Q: The target is a DUF2316 family protein from Staphylococcus: MLLTELQLQTTRHELHAHFEDATLSLEALATQLETSPKEARDILNMNMSHMNETLFYKRLQSLIELLNNNITQNGGTPKPYTYIHQIKMT

The starting nanobody, numbered sequentially along its chain, is: EVQLVESGGGLVQPGGSLRLSCAASGFTVSDYYMYWVRQAPGKGLEWVSEISVLDDSKKYPDSVKGRFTISRDNAKNTLYLQMNSLRPEDTAVYYCAKREYSSNGRPTDYRGQGTLVTVSS

Modelled complex:
């Protein structure tokens, strides 16, 4: 999936807002994702420079599911993403 | 053990500059939201600077914007606050702080013991 620069910027802002709503540290998110804090940060920033696009979007899907779960556990309701539709696990 | 040790405070004249340091141990500074707060004599805590864990973006209230700069040195695991054009109203104990959360998502931030900055002629 190829996004324009504006779409990437919007998606990054939405990821950051969801991360804040999930109320967990970057270290905790990385542990849940079974990866490093650096990789978790790269995904939250839509930074693909260290992994191929297919792997990146697979990791992004996992990260989004974790954020939504934590938001729900905190009593919140996850908001939809504007441009990342069709990244769903069945 | 988590520790935050602030240093670099002192007496400075109005218009002067100081650089505060916050040496962190027991955790990696770049993995957390880090910020500075201050407490002037007889007043409550006032947030004065923040650096994002995600993208190093920096935020400041209007009272210090343009005069204060937060930064960090990941190799030294240290947070800094550069304070320029200091005014008497900047007189306070300055604390660095680490954002933490309890298991139910409530903030339980940790701060150091502080360093005193006095701005006086």
């Amino acid at each position: 999936m190829l996004l324009t620069e504006l779409q990437l910027q919007t998606t990054r802002h939405e990821l950051h807002a969801h991360f804040e709503d999930a109320t967990l540290s970057l270290e905790a998110l990385a542990t849940q994702l079974e990866t490093s804090p650096k990789e978790a940060r790269d995904i939250l920033n839509m930074n693909m420079s260290h992994m191929n696009e297919t792997l990146f979007y697979k990791r992004l899907q996992s990260l989004i599911e974790l954020l939504n779960n934590n938001i729900t556990q905190n009593g919140g309701t996850p908001k939809p993403y504007t441009y990342i539709h069709q990244i769903k696990m069945t | 053990e988590v520790q935050l040790v602030e240093s670099g405070g002192g007496l400075v004249q109005p218009g002067g500059s100081l650089r505060l340091s916050c040496a962190a141990s027991g955790f990696t500074v770049s993995d957390y939201y880090m910020y500075w707060v201050r407490q002037a004599p007889g007043k409550g805590l006032e947030w004065v600077s923040e650096i994002s864990v995600l993208d190093d973006s920096k935020k400041y209230p209007d009272s210090v914007k343009g005069r204060f700069t937060i930064s960090r040195d990941n190799a030294k695991n240290t947070l800094y606050l550069q304070m320029n054009s200091l005014r008497p109203e900047d007189t306070a104990v300055y604390y660095c702080a680490k954002r933490e959360y309890s298991s139910n998502g409530r903030p339980t931030d940790y701060r150091g013991q502080g360093t005193l900055v006095t701005v006086s002629s």

The structures and outcomes here are all computed predictions, with no binding measurements behind them.

What does Asp55Gln in the binder's CDR2 do?

A: Its predicted effect is strongly negative. Asp55 rests against the target's His16, whereas the glutamine variant has no reliable placement on the target. The short acidic side chain may suit this spot better than a longer, neutral one. The starting design remains the reference, the best so far and the basis for the next change.

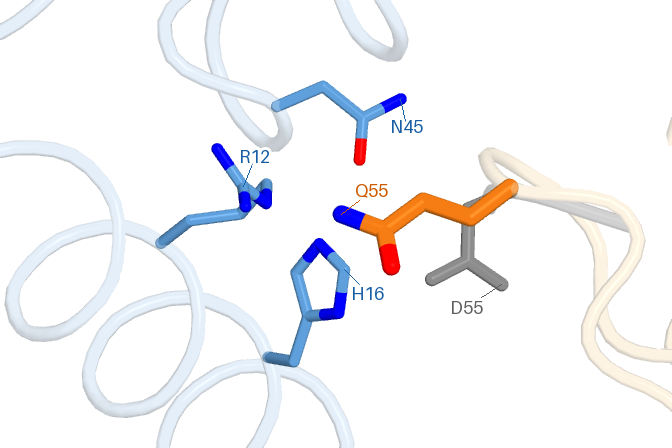
Asp55Gln laid onto the reference pose, with the old side chain gray, the new one orange, and target residues Arg12, His16 and Asn45 blue. The close-ups each come from a single predicted structure, whose polar contacts are dashed; a bond that most other predictions lack is treated as absent in the text.

Q: What about Tyr101Thr in CDR3?

A: The predicted effect is negative, and large. The binder's Tyr101 lies against Thr23 and Leu24 in a target loop, and with threonine the complex becomes uncertain. A small branched residue probably cannot cover the same surface.

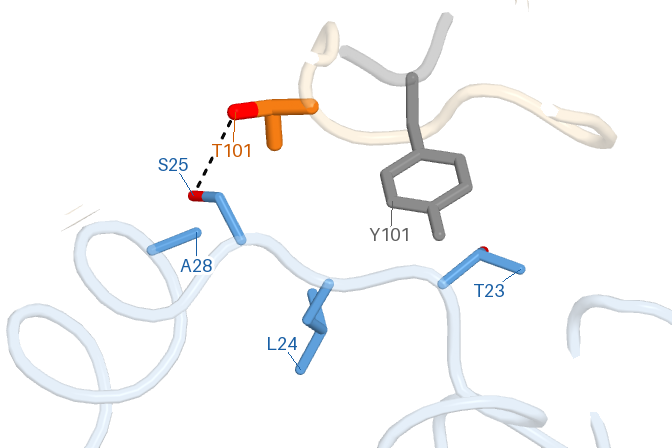
Tyr101Thr beside target residues Thr23, Leu24, Ser25 and Ala28.

Q: And Tyr101Leu?

A: This too has a strongly negative predicted effect. Leucine is larger and more hydrophobic than threonine, yet no dependable pose emerges. That suggests the target's Thr23 and Leu24 favor the reach and flat face of a ring.

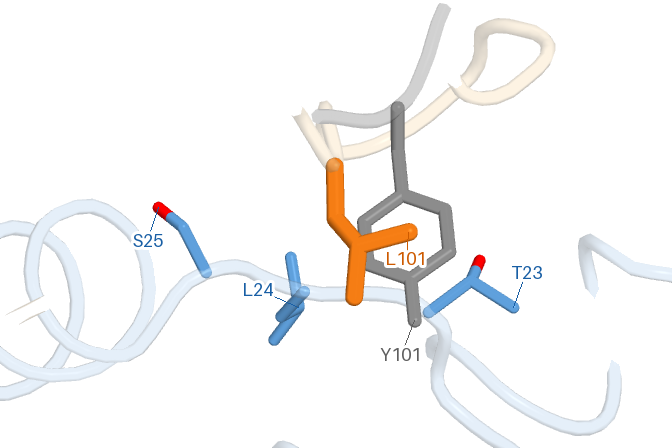
Tyr101Leu with the target's Thr23, Leu24 and Ser25.

Q: How does Ser30Asp in CDR1 fare together with Val53Tyr in CDR2?

A: The pair is predicted to be sharply negative. In the reference, both positions make backbone hydrogen bonds with the target's Arg41, and Val53 also touches its Leu26. The variant cannot be placed with confidence. Tyrosine might crowd the site, but this round cannot separate the two changes.

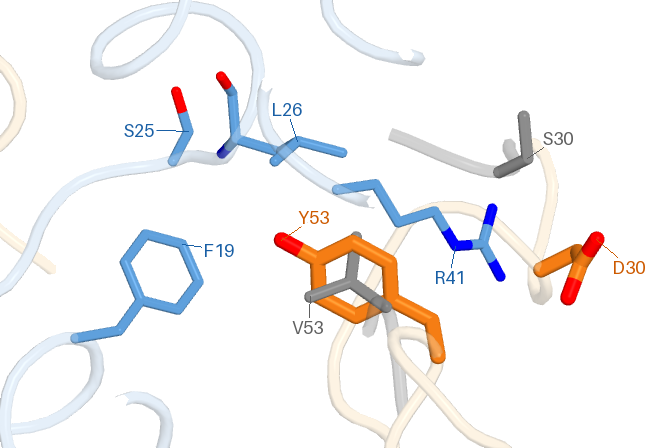
Ser30Asp and Val53Tyr near target residues Phe19, Ser25, Leu26 and Arg41.

Q: What happens with Leu54Trp in CDR2?

A: A large negative effect is predicted. Leu54 nestles among the target's helical residues His16, Phe19 and Leu44, with a backbone hydrogen bond to Asn45. Tryptophan leaves the pose unresolved, perhaps because this particular interface cannot adjust to its bulk.

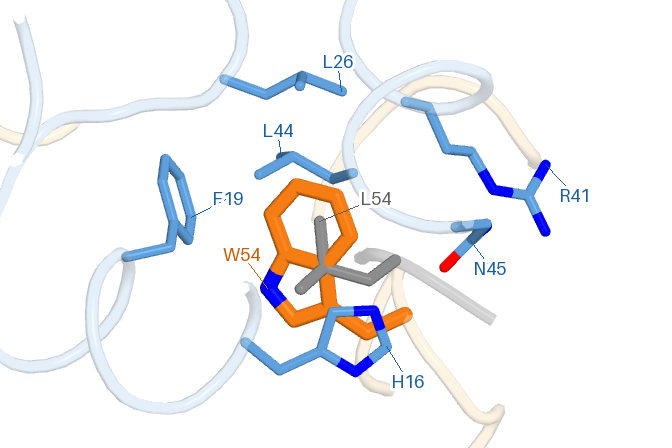
Leu54Trp among target residues His16, Phe19, Leu26, Arg41, Leu44 and Asn45.

Q: And Asp31Lys in CDR1?

A: The prediction is strongly negative. Asp31 touches the target's Pro37 and forms a salt bridge with its Arg41. Lysine would put a positive charge beside that arginine, which may be why no convincing complex appears.

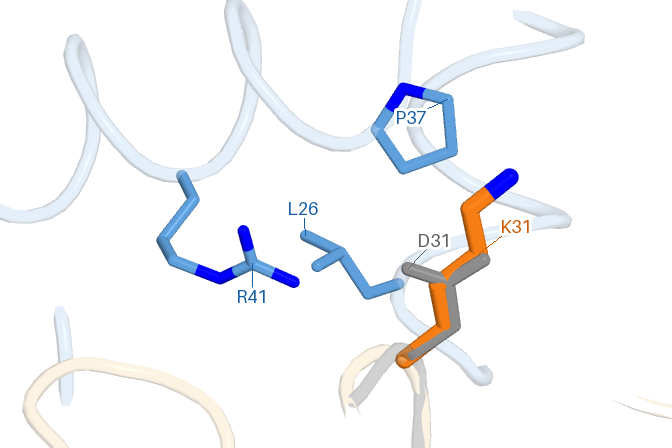
Asp31Lys laid onto the reference pose beside target residues Leu26, Pro37 and Arg41.

Q: What comes of combining Tyr32Arg and Tyr33Phe in CDR1?

A: Their joint predicted effect is heavily negative. Tyr32 lies against the target's Ser25 and hydrogen bonds to Glu27, while Tyr33 hydrogen bonds to the target's Glu20. The variant gives up a ring at one position and a hydroxyl at the other, and has no trustworthy pose. Either loss could be responsible.

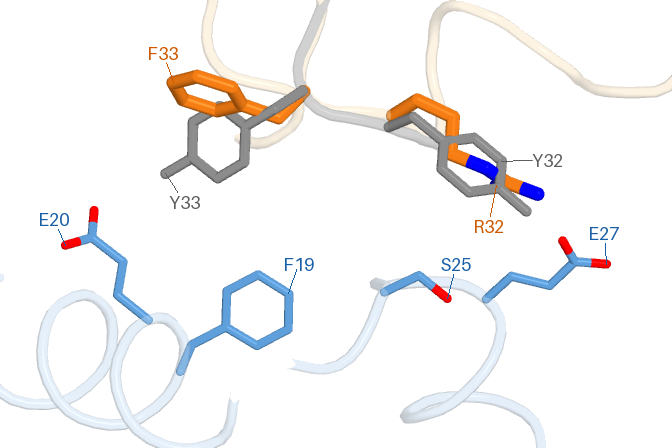
Tyr32Arg and Tyr33Phe laid onto the reference pose, with target residues Phe19, Glu20, Ser25 and Glu27.

Q: How about Ser30Asn with Leu54Phe?

A: The predicted effect is about neutral, so the starting design stays the reference. Asn30 keeps the backbone hydrogen bond with the target's Arg41. Phe54, like leucine, meets His16, Phe19 and Leu44 and keeps the backbone bond with Asn45. Another hydrophobic side chain can apparently do the same job.

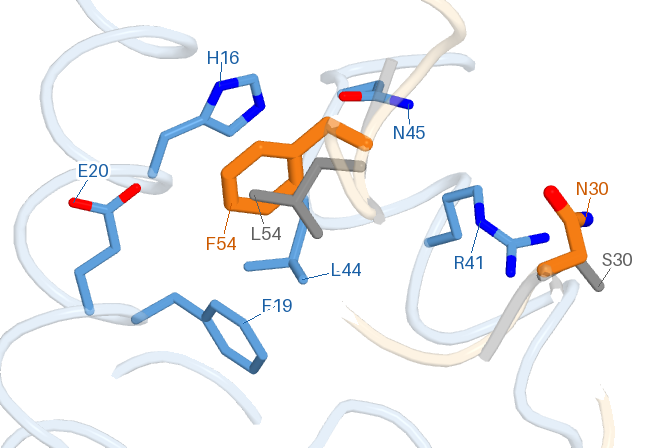
Ser30Asn and Leu54Phe with target residues His16, Phe19, Glu20, Arg41, Leu44 and Asn45.

Q: What does Asp31Tyr do?

A: Its predicted effect is positive, and this variant becomes the reference. The salt bridge to the target's Arg41 goes, but tyrosine keeps the contact with Pro37 and extends across Leu26 and Glu27. The binder's Tyr32 also settles against Glu27. The broader packing seems to outweigh both the lost bridge and a new, potentially repulsive approach of the binder's Arg72 to Arg41.

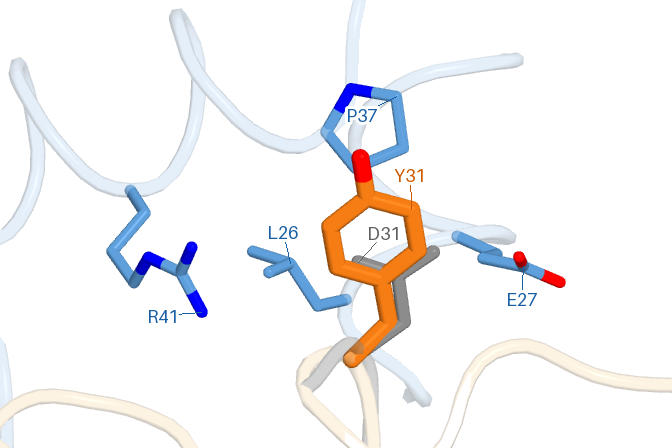
Asp31Tyr beside target residues Leu26, Glu27, Pro37 and Arg41.

Q: From there, what about Tyr31Phe?

A: It comes out essentially neutral, and Tyr31 stays. Phenylalanine covers the same target residues, Leu26, Glu27 and Pro37, and also reaches Lys38 and Arg41. The ring therefore appears to matter more than the hydroxyl.

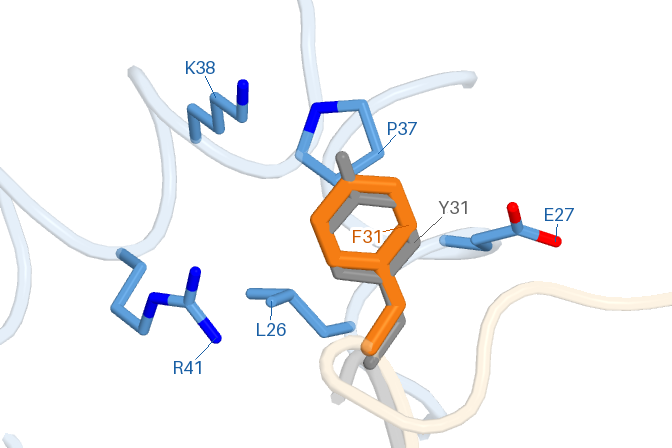
Tyr31Phe with target residues Leu26, Glu27, Pro37, Lys38 and Arg41.

Q: And Tyr31Val?

A: Here the predicted effect is strongly negative, with the binder's placement in doubt. Valine is probably too short to span the target's Leu26, Glu27 and Pro37 as tyrosine does, and it cannot offer aspartate's salt bridge either.

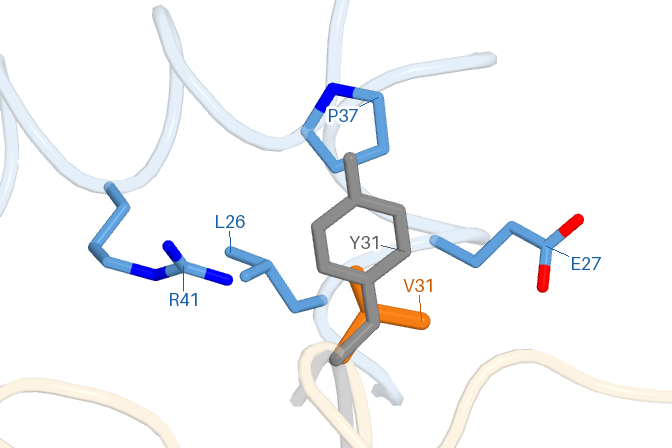
Tyr31Val near target residues Leu26, Glu27, Pro37 and Arg41.

Q: What follows from Tyr32Lys?

A: A large negative effect is predicted. Tyr32 presses against the target's Ser25 and Glu27 and hydrogen bonds to the latter. Lysine could in principle pair with that glutamate, but no reliable pose results. Opposite charge alone seems a poor substitute for the ring and its hydroxyl.

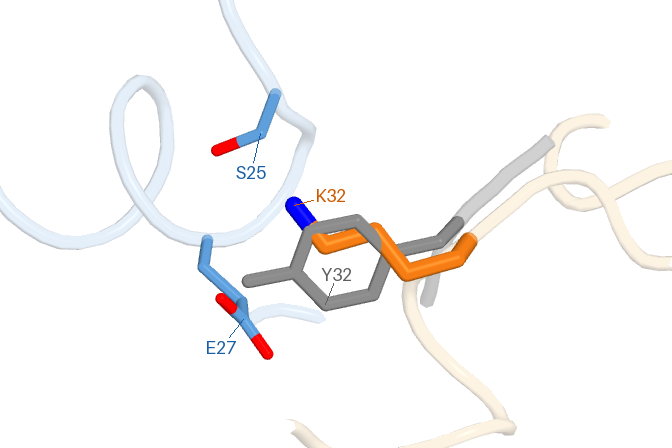
Tyr32Lys beside the target's Ser25 and Glu27.

Q: How does Leu54Trp fare on the current reference?

A: The predicted effect is roughly neutral, and Leu54 is kept. Tryptophan retains leucine's target partners and adds Arg41, which the binder's Tyr31 now touches too, while the binder's Arg72 is no longer close to that charge. In exchange, Tyr33 loses its hydrogen bond to the target's Glu20, and Val53 its contact with Leu26.

The same change is strongly negative alongside Asp31, so Tyr31 may anchor the binder well enough to tolerate it. A change's effect can depend on the rest of the interface.

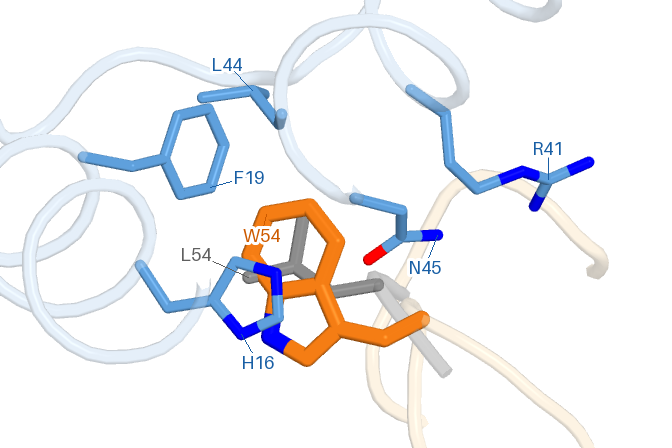
Leu54Trp among target residues His16, Phe19, Arg41, Leu44 and Asn45.

Q: And Leu54Thr?

A: The predicted effect is negative, so leucine stays. Threonine still meets the target's His16 and Phe19 and keeps the backbone bond with Asn45, but no longer reaches Leu44. The binder's Val53 and Asp55 gain contact with Phe19 and His16, respectively. However, Tyr31 and Tyr32 stop packing against the target's Glu27, and Tyr33 loses its bond to Glu20. A smaller, more polar residue may underfill this site and shift CDR1.

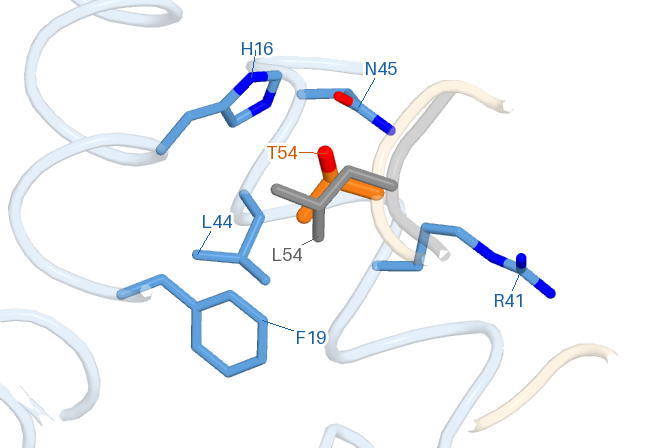
Leu54Thr with target residues His16, Phe19, Arg41, Leu44 and Asn45.

Q: What about Glu100Asp in CDR3?

A: A positive effect is predicted, and Asp100 joins the reference. Glu100 has no consistent contact with the target, and the shorter aspartate only grazes its Ser25. The contacts do not explain the gain.

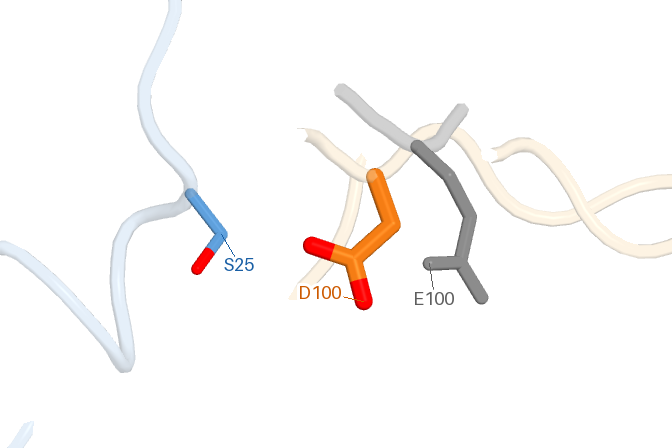
Glu100Asp near the target's Ser25.

Q: What do Val53Ala and Tyr101Phe do together?

A: Their predicted effect is positive, and both are carried forward. Ala53 gives up valine's contact with the target's Leu26 but keeps the backbone bond with Arg41. Phe101 lies against Thr23 and Leu24 as tyrosine does, suggesting the hydroxyl is dispensable. The binder's Tyr33 also gains contact with the target's Phe19. The trimmed side chains may let the binder seat better, though neither change can be credited alone.

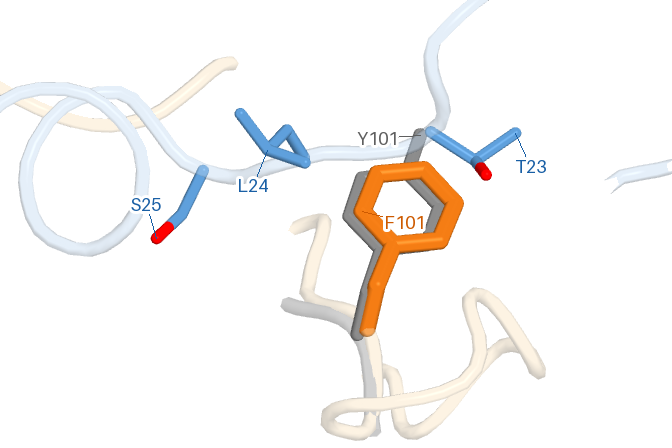
Tyr101Phe beside target residues Thr23, Leu24 and Ser25.

Q: And Tyr31Ser with Phe101Tyr?

A: The predicted effect is strongly negative, and neither is kept. In the reference, Tyr31 covers the target's Leu26, Glu27, Pro37 and Arg41, and Phe101 covers Thr23 and Leu24. The variant has no dependable pose. Losing the ring at 31 is the likelier cause, since earlier references carry Tyr101, but this round does not isolate it.

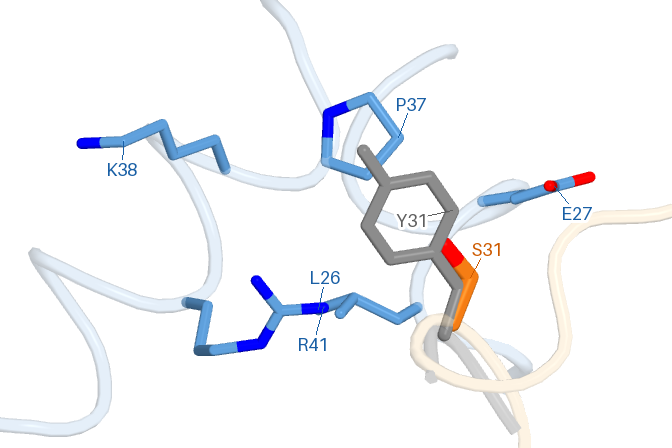
Tyr31Ser with target residues Leu26, Glu27, Pro37, Lys38 and Arg41.

Q: Which design is best overall?

A: The one carrying Asp31Tyr, Val53Ala, Glu100Asp and Tyr101Phe. It is predicted to be far better than the start, and its interface is modelled with confidence.

Its sequence is: EVQLVESGGGLVQPGGSLRLSCAASGFTVSYYYMYWVRQAPGKGLEWVSEISALDDSKKYPDSVKGRFTISRDNAKNTLYLQMNSLRPEDTAVYYCAKRDFSSNGRPTDYRGQGTLVTVSS

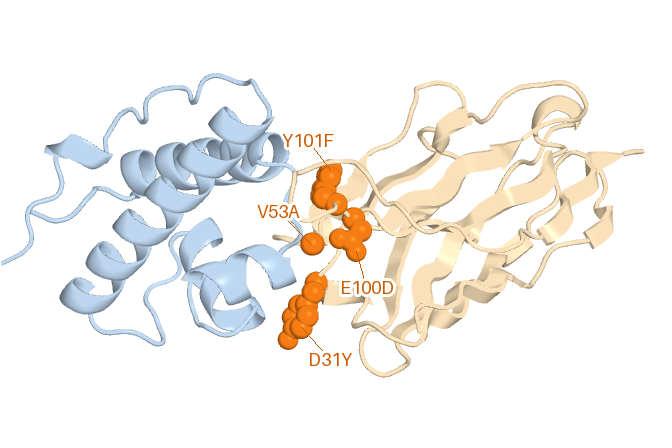
The whole final complex, with the target pale blue, the binder pale orange and the side chains that differ from the start as orange spheres.

Q: What does this target want from a binder?

A: The predictions favor aromatic rings at binder positions 31 and 101. Tyrosine or phenylalanine at 31 spans the target's Leu26, Glu27 and Pro37, and either ring at 101 covers its Thr23 and Leu24. Tyr32 and Tyr33 combine packing with hydrogen bonds to the target's Glu27 and Glu20, although Tyr33 is never changed alone.

In CDR2, they favor a sizeable hydrophobic residue at 54 against the target's His16, Phe19 and Leu44, with aspartate beside it at 55. Leucine is enough, and tryptophan is tolerated only in the Tyr31 background. Backbone hydrogen bonds complete the interface, linking binder positions 30 and 53 to Arg41, 54 to Asn45, and Gly105 to Thr23. Ala53 is favored together with Phe101, and Asp100 is preferred to glutamate for reasons that remain unclear.

The predictions argue against lysine at 31 or 32, valine at 31, threonine at 54, glutamine at 55, threonine or leucine at 101, and Asp30 combined with Tyr53.